# Minibinder variants against a DUF1573 domain-containing protein

The target is a DUF1573 domain-containing protein: MKKYILLVAGAIIISSCNSNTSKQASEQADSANVAVNAEEAPVIKFKQDVYDFGKIQEGQKVSFDFEFVNEGKSPLIISDASATCGCTVPEVPQEPILPGKEGKIRVVFNSTGKSGLQDKPITIRANTVPAETVVRLIGEIVK

Starting binder: PLRRMLREHREGRLERRRRKGRLSLEERREDFEELMEIFRAGMEWIEIMGRRRGHSERERRRMRREFMRDFQREFTEFTRDAAEDLLR

Backbone model:
Amino acid sequence: MKKYILLVAGAIIISSCNSNTSKQASEQADSANVAVNAEEAPVIKFKQDVYDFGKIQEGQKVSFDFEFVNEGKSPLIISDASATCGCTVPEVPQEPILPGKEGKIRVVFNSTGKSGLQDKPITIRANTVPAETVVRLIGEIVK
Amino acid sequence: PLRRMLREHREGRLERRRRKGRLSLEERREDFEELMEIFRAGMEWIEIMGRRRGHSERERRRMRREFMRDFQREFTEFTRDAAEDLLR
Repeated sequence: MKKYILLVAGAIIISSCNSNTSKQASEQADSANVAVNAEEAPVIKFKQDVYDFGKIQEGQKVSFDFEFVNEGKSPLIISDASATCGCTVPEVPQEPILPGKEGKIRVVFNSTGKSGLQDKPITIRANTVPAETVVRLIGEIVK
Repeated sequence: PLRRMLREHREGRLERRRRKGRLSLEERREDFEELMEIFRAGMEWIEIMGRRRGHSERERRRMRREFMRDFQREFTEFTRDAAEDLLR
């Protein structure tokens, strides 16, 4: 009970009954955690968060690497990258990206069975604040 | 992937050490700080990715123990190399 309590309540003063369970970081960490998590969270900064593939013919594939830097002060961990129908995310960093280091997320869009204007969001979930970051493929499929 | 991070840190350090003969005090401090960051990242990674992948708490504990063994091995080598550089 004491090991977790005051540290994870999220509000400093009201958490006197909070118990600390396992962190070993520090006894105050829980209340400071709420404020400090936002400040100390990693920051995923994409060099380009929209890729316009222009005009392509149906059946063609588009591939693009969304490069980013962890501009935060803690390790960046990408837990998921999801996309809509037609897009896949074959390469997502599997290891933590340390502060100041770069990474990339490869996205592939298959235009088979599609036509017209396209706007394909890719949602990246990470230990950032906010937890979701969106990049986009846009363009047009012509016959 | 955590084992690869430890290996890459070790190999990068050893390559710089080989080229220079020994590392400066500043370089050793930077390498130490990066090694500590890898430890923190690995522990958080196991929690986050373990939960995302549906691993039980027992599986995550096993992964933490394995990572801690790998880290201790690399840390021991790091301190040995640092001590050798001090003596030269």

All structures and outcomes here come from prediction and computed scoring, and none has been confirmed by experiment.

## Helices 1 and 2 at target I77 and P96

The first candidate is W45->K. Binder W45, on helix 2, lies against target I77, E95 and P96 and hydrogen bonds to the backbone of Q94. The substitution is predicted to impair binding severely, and no reliable bound arrangement emerges. A flexible, charged lysine probably cannot replace a broad ring over the nonpolar isoleucine and proline.

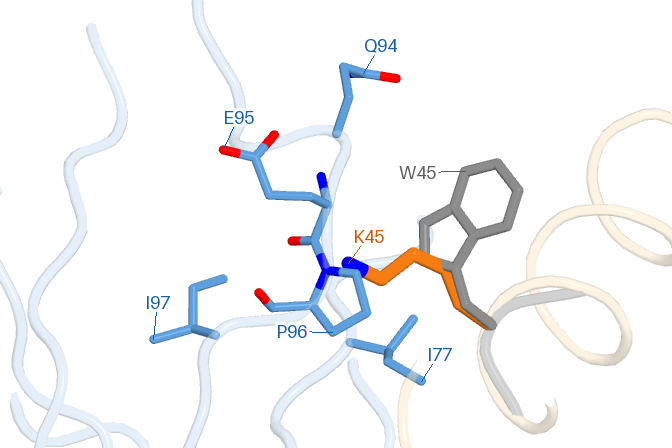
W45->K near target I77, Q94, E95 and P96, with the old side chain gray, the new one orange and target residues blue. Dashes in these pictures mark polar contacts in a single prediction; a bond that most other predictions lack is treated as absent in the text.

L2->F changes a helix 1 leucine that touches target P96. By the score, this candidate is inferior to the start. Its placement on the target is uncertain, but the rigid, larger ring may fit beside the proline less easily than leucine does.

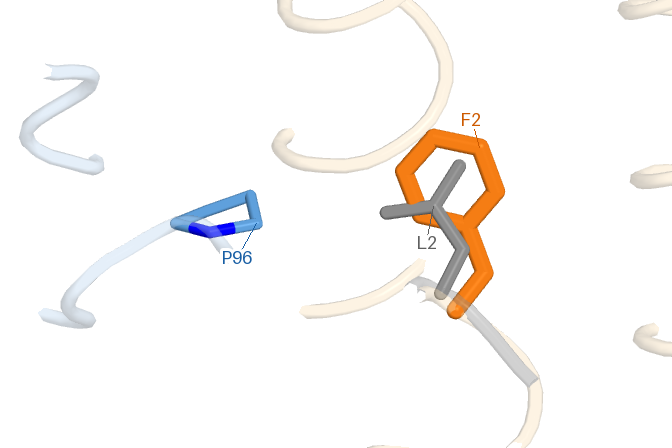
L2->F beside target P96.

Back on helix 2, M49->R replaces a methionine resting on target I77 and S79. The result is far inferior by the score, with no dependable model of the complex. A likely cost is putting a charge where a nonpolar side chain covers the target's isoleucine.

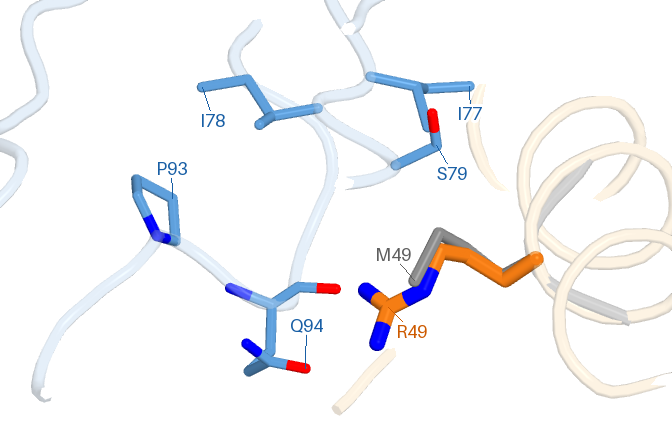
M49->R with target I77, S79 and Q94.

L2->Y + R52->A alters both the leucine on target P96 and a helix 2 arginine that forms a salt bridge with target D80. Together they are predicted to impair binding greatly, and the binder cannot be placed with confidence. Another ring at position 2 could be responsible, as could the loss of the long, positive side chain at 52. The start remains the best design so far.

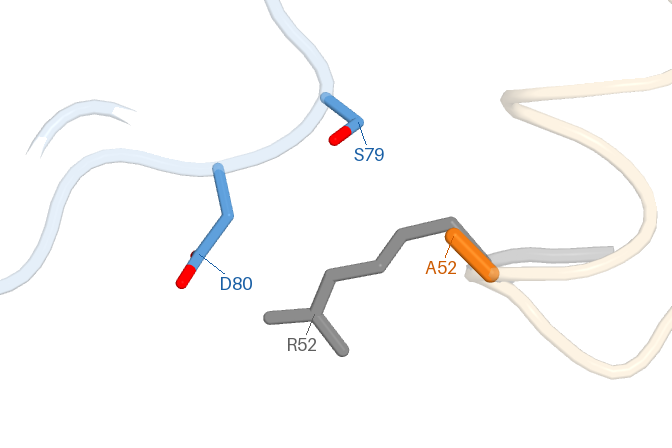
R52->A, one substitution of the pair, near target S79 and D80.

## Helix 2 between target P75 and N127

Binder I48 contacts target I77 and N127, and the next candidate is I48->Y. This is predicted to improve binding and becomes the best design so far. The tyrosine keeps both neighbors, reaches target S79 and A126, and hydrogen bonds to the backbone of A126 and N127. Its reach and hydroxyl plausibly help, although the whole binder also shifts. Binder R40 and E44 settle against target P75, for example, while E44 gives up target I77 and its hydrogen bond to N127.

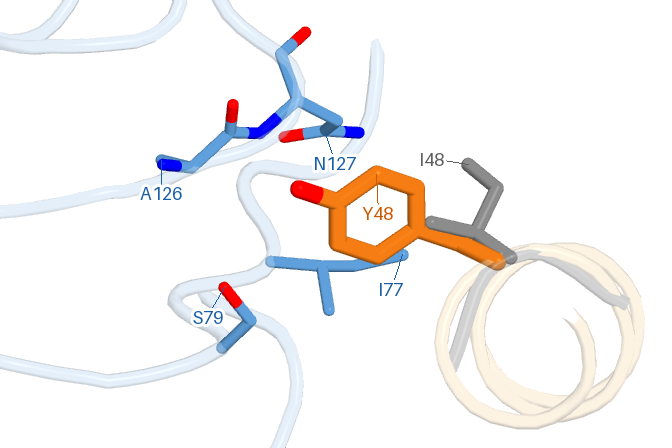
I48->Y among target I77, S79, A126 and N127.

With Y48 carried forward, E44->Q removes the charge from a glutamate that now leans on target P75. Predicted binding is essentially unchanged, so E44 stays. Glutamine makes the same contact, suggesting that the charge matters little. Binder R40 loses its contacts with target K73, S74 and P75 at no evident net cost.

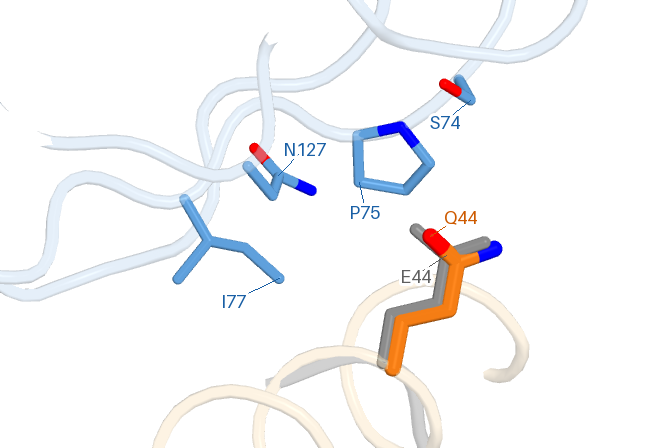
E44->Q with target S74, P75, I77 and N127.

A41->K puts a lysine in place of the helix 2 alanine that sits against target P75 and P96. By the score it is far inferior, and the prediction offers no convincing complex. The space by the prolines probably suits a methyl group but not a long side chain.

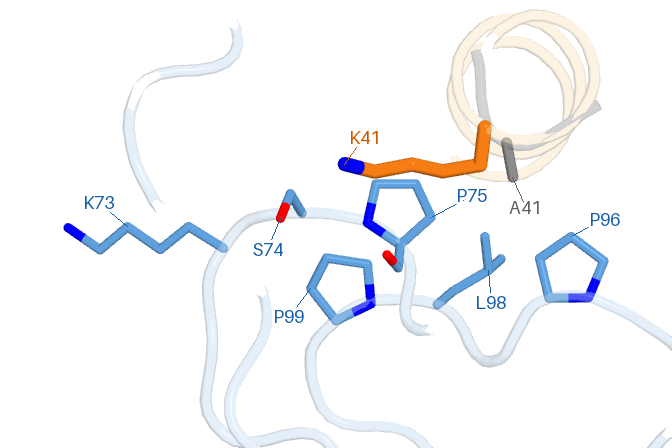
A41->K near target P75, P96 and L98.

Y48->V exchanges the tyrosine spanning target I77, S79, A126 and N127 for a small, branched residue. This is predicted to impair binding sharply. Valine touches only target I77, the hydrogen bonds to the backbone disappear, and the binder moves so that its R40 and E44 leave target P75. Valine, smaller even than the original isoleucine, may cover too little of this surface.

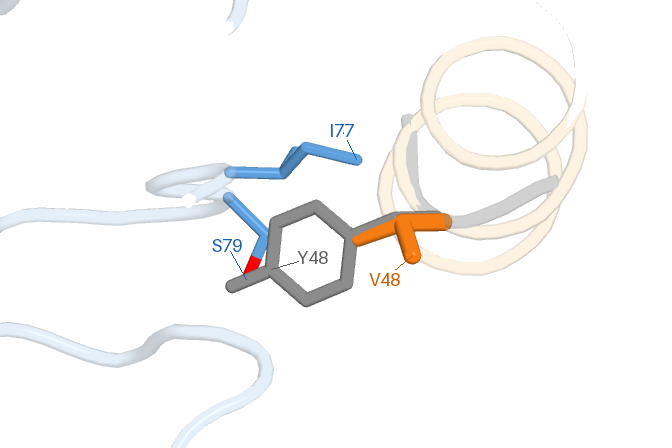
Y48->V beside target I77 and S79.

## Helix 2 from target L98 to A126

Nearer the beginning of helix 2, E37->M replaces a glutamate lying against target L98. The candidate is superior by the score, and M37 joins Y48 in the best design so far. Methionine retains target L98 and adds P75 and P99. This nonpolar patch likely suits a flexible hydrophobic chain better than a carboxylate, which prefers to stay hydrated.

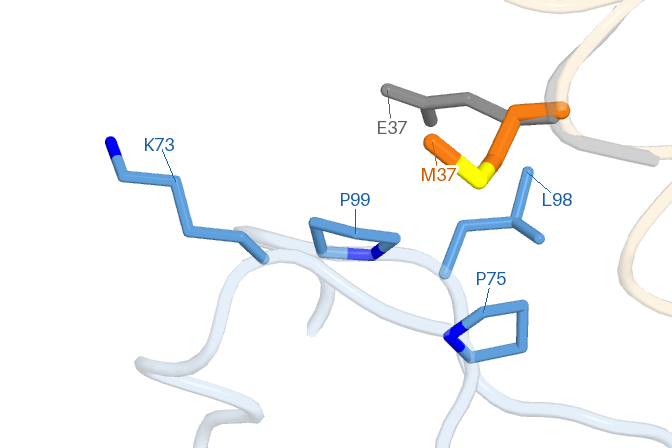
E37->M with target P75, L98 and P99.

Y48->I + R64->K restores isoleucine where tyrosine bonds to the backbone of target A126 and N127, and changes a helix 3 arginine that has no persistent target contact. The pair scores about level with the best design so far and is not kept. Binder I48 touches only target I77, K64 makes no lasting contact, and a shift brings W45 against target E95. The contacts do not explain why isoleucine now keeps pace with tyrosine. The advantage of Y48 may depend on the surrounding sequence.

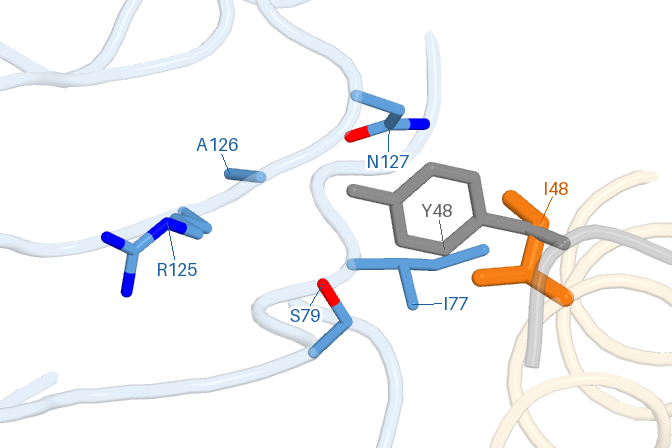
Y48->I near target I77, S79, A126 and N127.

A41->E introduces an acid at the alanine facing target P75 and P96. It is predicted to impair binding heavily, leaving no trustworthy placement. Since both charges fare badly here, the likely problem is added bulk or burial of a charge, whatever its sign.

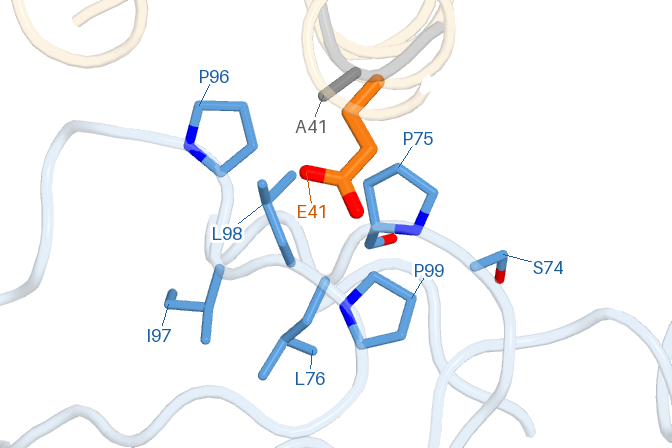
A41->E among target P75, P96 and L98.

A41->L gives that same spot by target P75 and P96 an uncharged, hydrophobic side chain. This candidate is far inferior by the score, again without a well-defined complex. Size now looks like the common factor: alanine probably lets helix 2 approach the target closely.

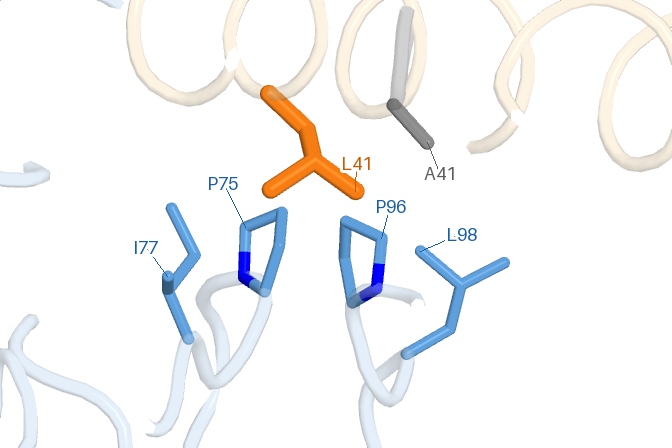
A41->L with target P75, I77, P96 and L98.

## Around target D80 and the E95 loop

E8->R + R52->K involves two helices. Binder E8, on helix 1, has no stable target partner, while binder R52 touches target S79, pairs with D80 and sits near the positive R125. The combination is predicted to improve binding, and both substitutions enter the best design so far.

In the shifted complex, R8 forms a salt bridge with target E95. K52 keeps target S79 but loses both the D80 bridge and the close approach to R125. The new attraction, reduced repulsion or both could account for the gain, since neither substitution is tested alone.

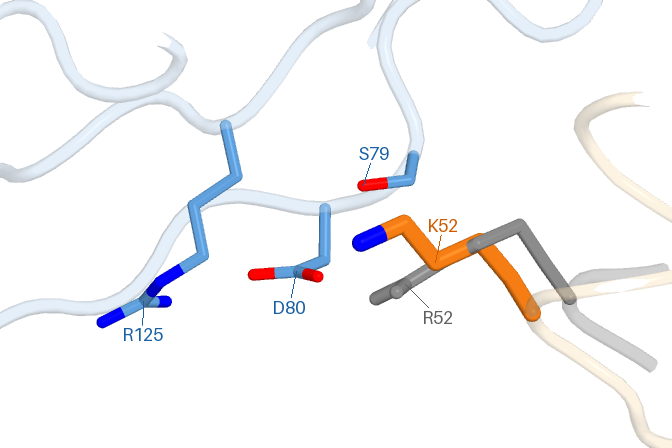
R52->K, one substitution of the pair, near target S79, D80 and R125.

M37->I + A41->I changes the methionine on target P75, L98 and P99 along with the alanine on target P75 and P96. The score marks it as far inferior, and its bound position is unresolved. Crowding at 41 would match the earlier candidates, though a branched residue at 37 may also contribute.

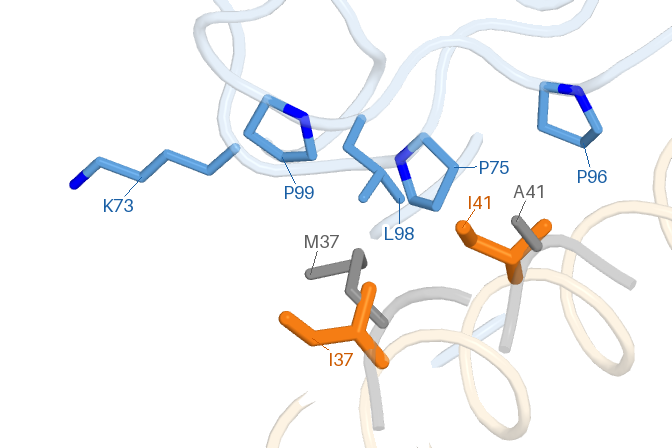
M37->I + A41->I with target P75, P96, L98 and P99.

W45->Y swaps aromatic rings where tryptophan covers target I77 and P96 and bonds to the Q94 backbone. Predicted binding stays about the same, and W45 is retained. The binder shifts, with tyrosine still covering I77 and P96 but lacking the hydrogen bond. Set beside the lysine result, this suggests that ring packing matters more than that bond.

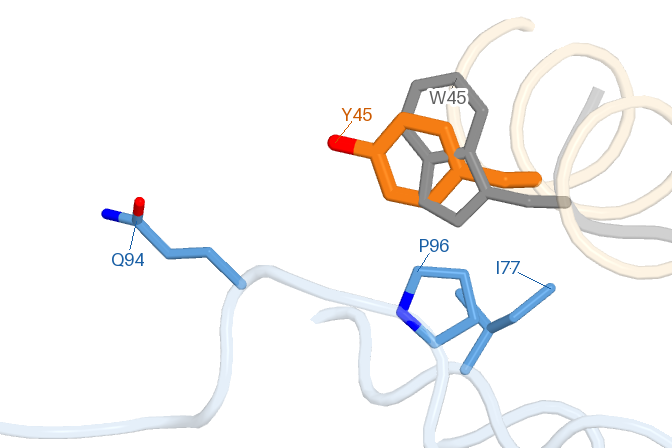
W45->Y beside target I77, Q94 and P96.

R4->Y + F71->Y replaces a helix 1 arginine that touches and forms a salt bridge with target E95, plus a helix 3 phenylalanine with no consistent target contact. The score hardly moves, and neither is carried forward. Y4 still rests on target E95, Y71 finds no regular partner, and binder M5 loses target L98. The R4 bridge may be dispensable because binder R8 can also pair with E95.

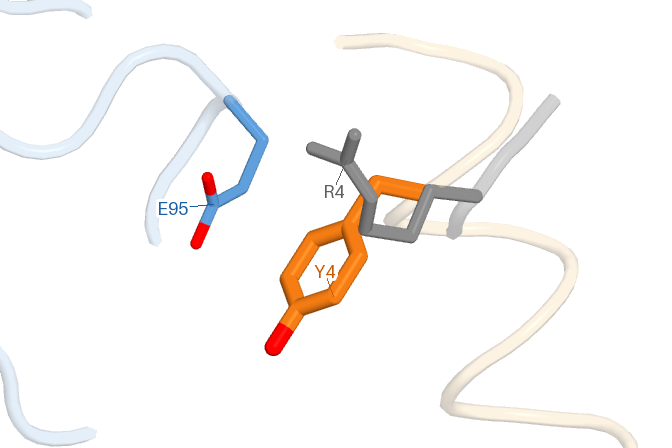
R4->Y next to target E95.

## Helix 2 along the target's S74 and P75 loop

E34->K + E44->Y changes peripheral helix 2 glutamates: E34 grazes target L98 and K101, and E44 now only brushes target P75 and I77. The pair is predicted to impair binding strongly, and no clear docking results. Lysine might repel target K101, or tyrosine might crowd the interface, but the faint original contacts do not settle the cause.

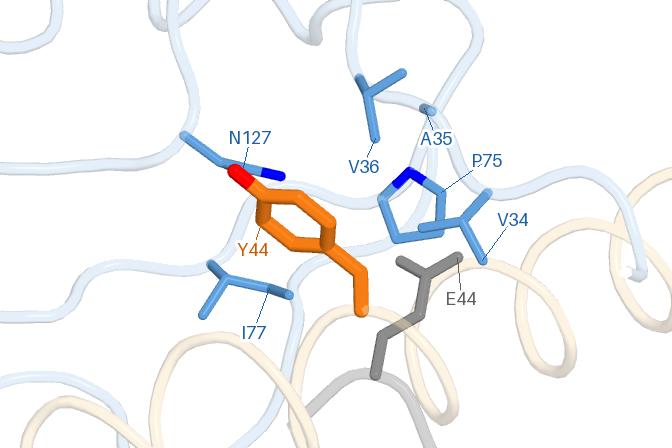
E44->Y, one substitution of the pair, near target P75, I77 and N127.

R40->E reverses the charge of an arginine lying along target S74 and P75. This candidate is inferior by the score. The binder repositions, and glutamate keeps only target P75. Arginine's reach or charge may suit this loop better, though lost contact alone is a weak explanation, given that E44->Q also removes R40's contacts with little effect.

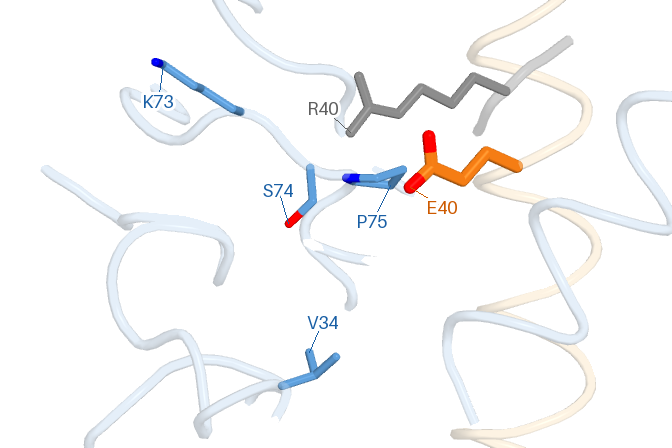
R40->E with target K73, S74 and P75.

## The whole interface

The best design overall carries E8->R + E37->M + I48->Y + R52->K. It is far superior to the start by the score, and its interface is predicted with confidence.

Final binder: PLRRMLRRHREGRLERRRRKGRLSLEERREDFEELMMIFRAGMEWIEYMGRKRGHSERERRRMRREFMRDFQREFTEFTRDAAEDLLR

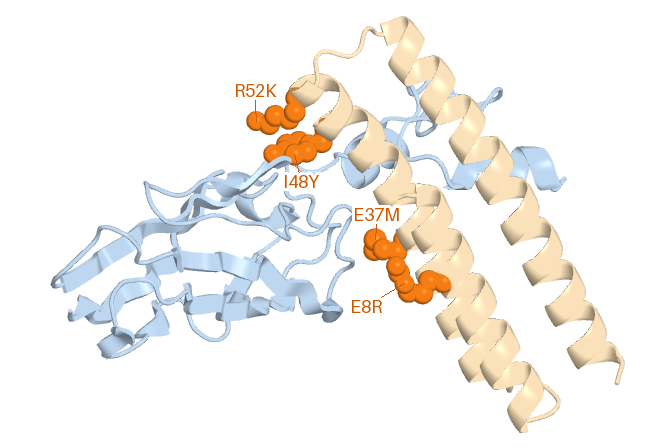
The final complex, with the target pale blue, the binder pale orange and side chains that differ from the start as orange spheres.

The predictions favor a binder that covers target P75, I77, P96 and L98 with closely fitted, largely nonpolar side chains. On binder helix 2, that means a small alanine at 41, an aromatic ring at 45, and methionine at 37 and 49. Tyrosine at 48 reaches the backbone of target A126 and N127, although isoleucine does about as well in one combination. On helix 1, binder L2 and M5 complete the cover over target P96.

Around this core, the predictions favor positive charge from binder positions 4 and 8 near target E95, arginine over glutamate at 40, and lysine at 52 when introduced with R8. They argue against anything larger than alanine at 41, positive charge at 45 or 49, valine at 48, an aromatic ring at 2, and the combination of K34 with Y44.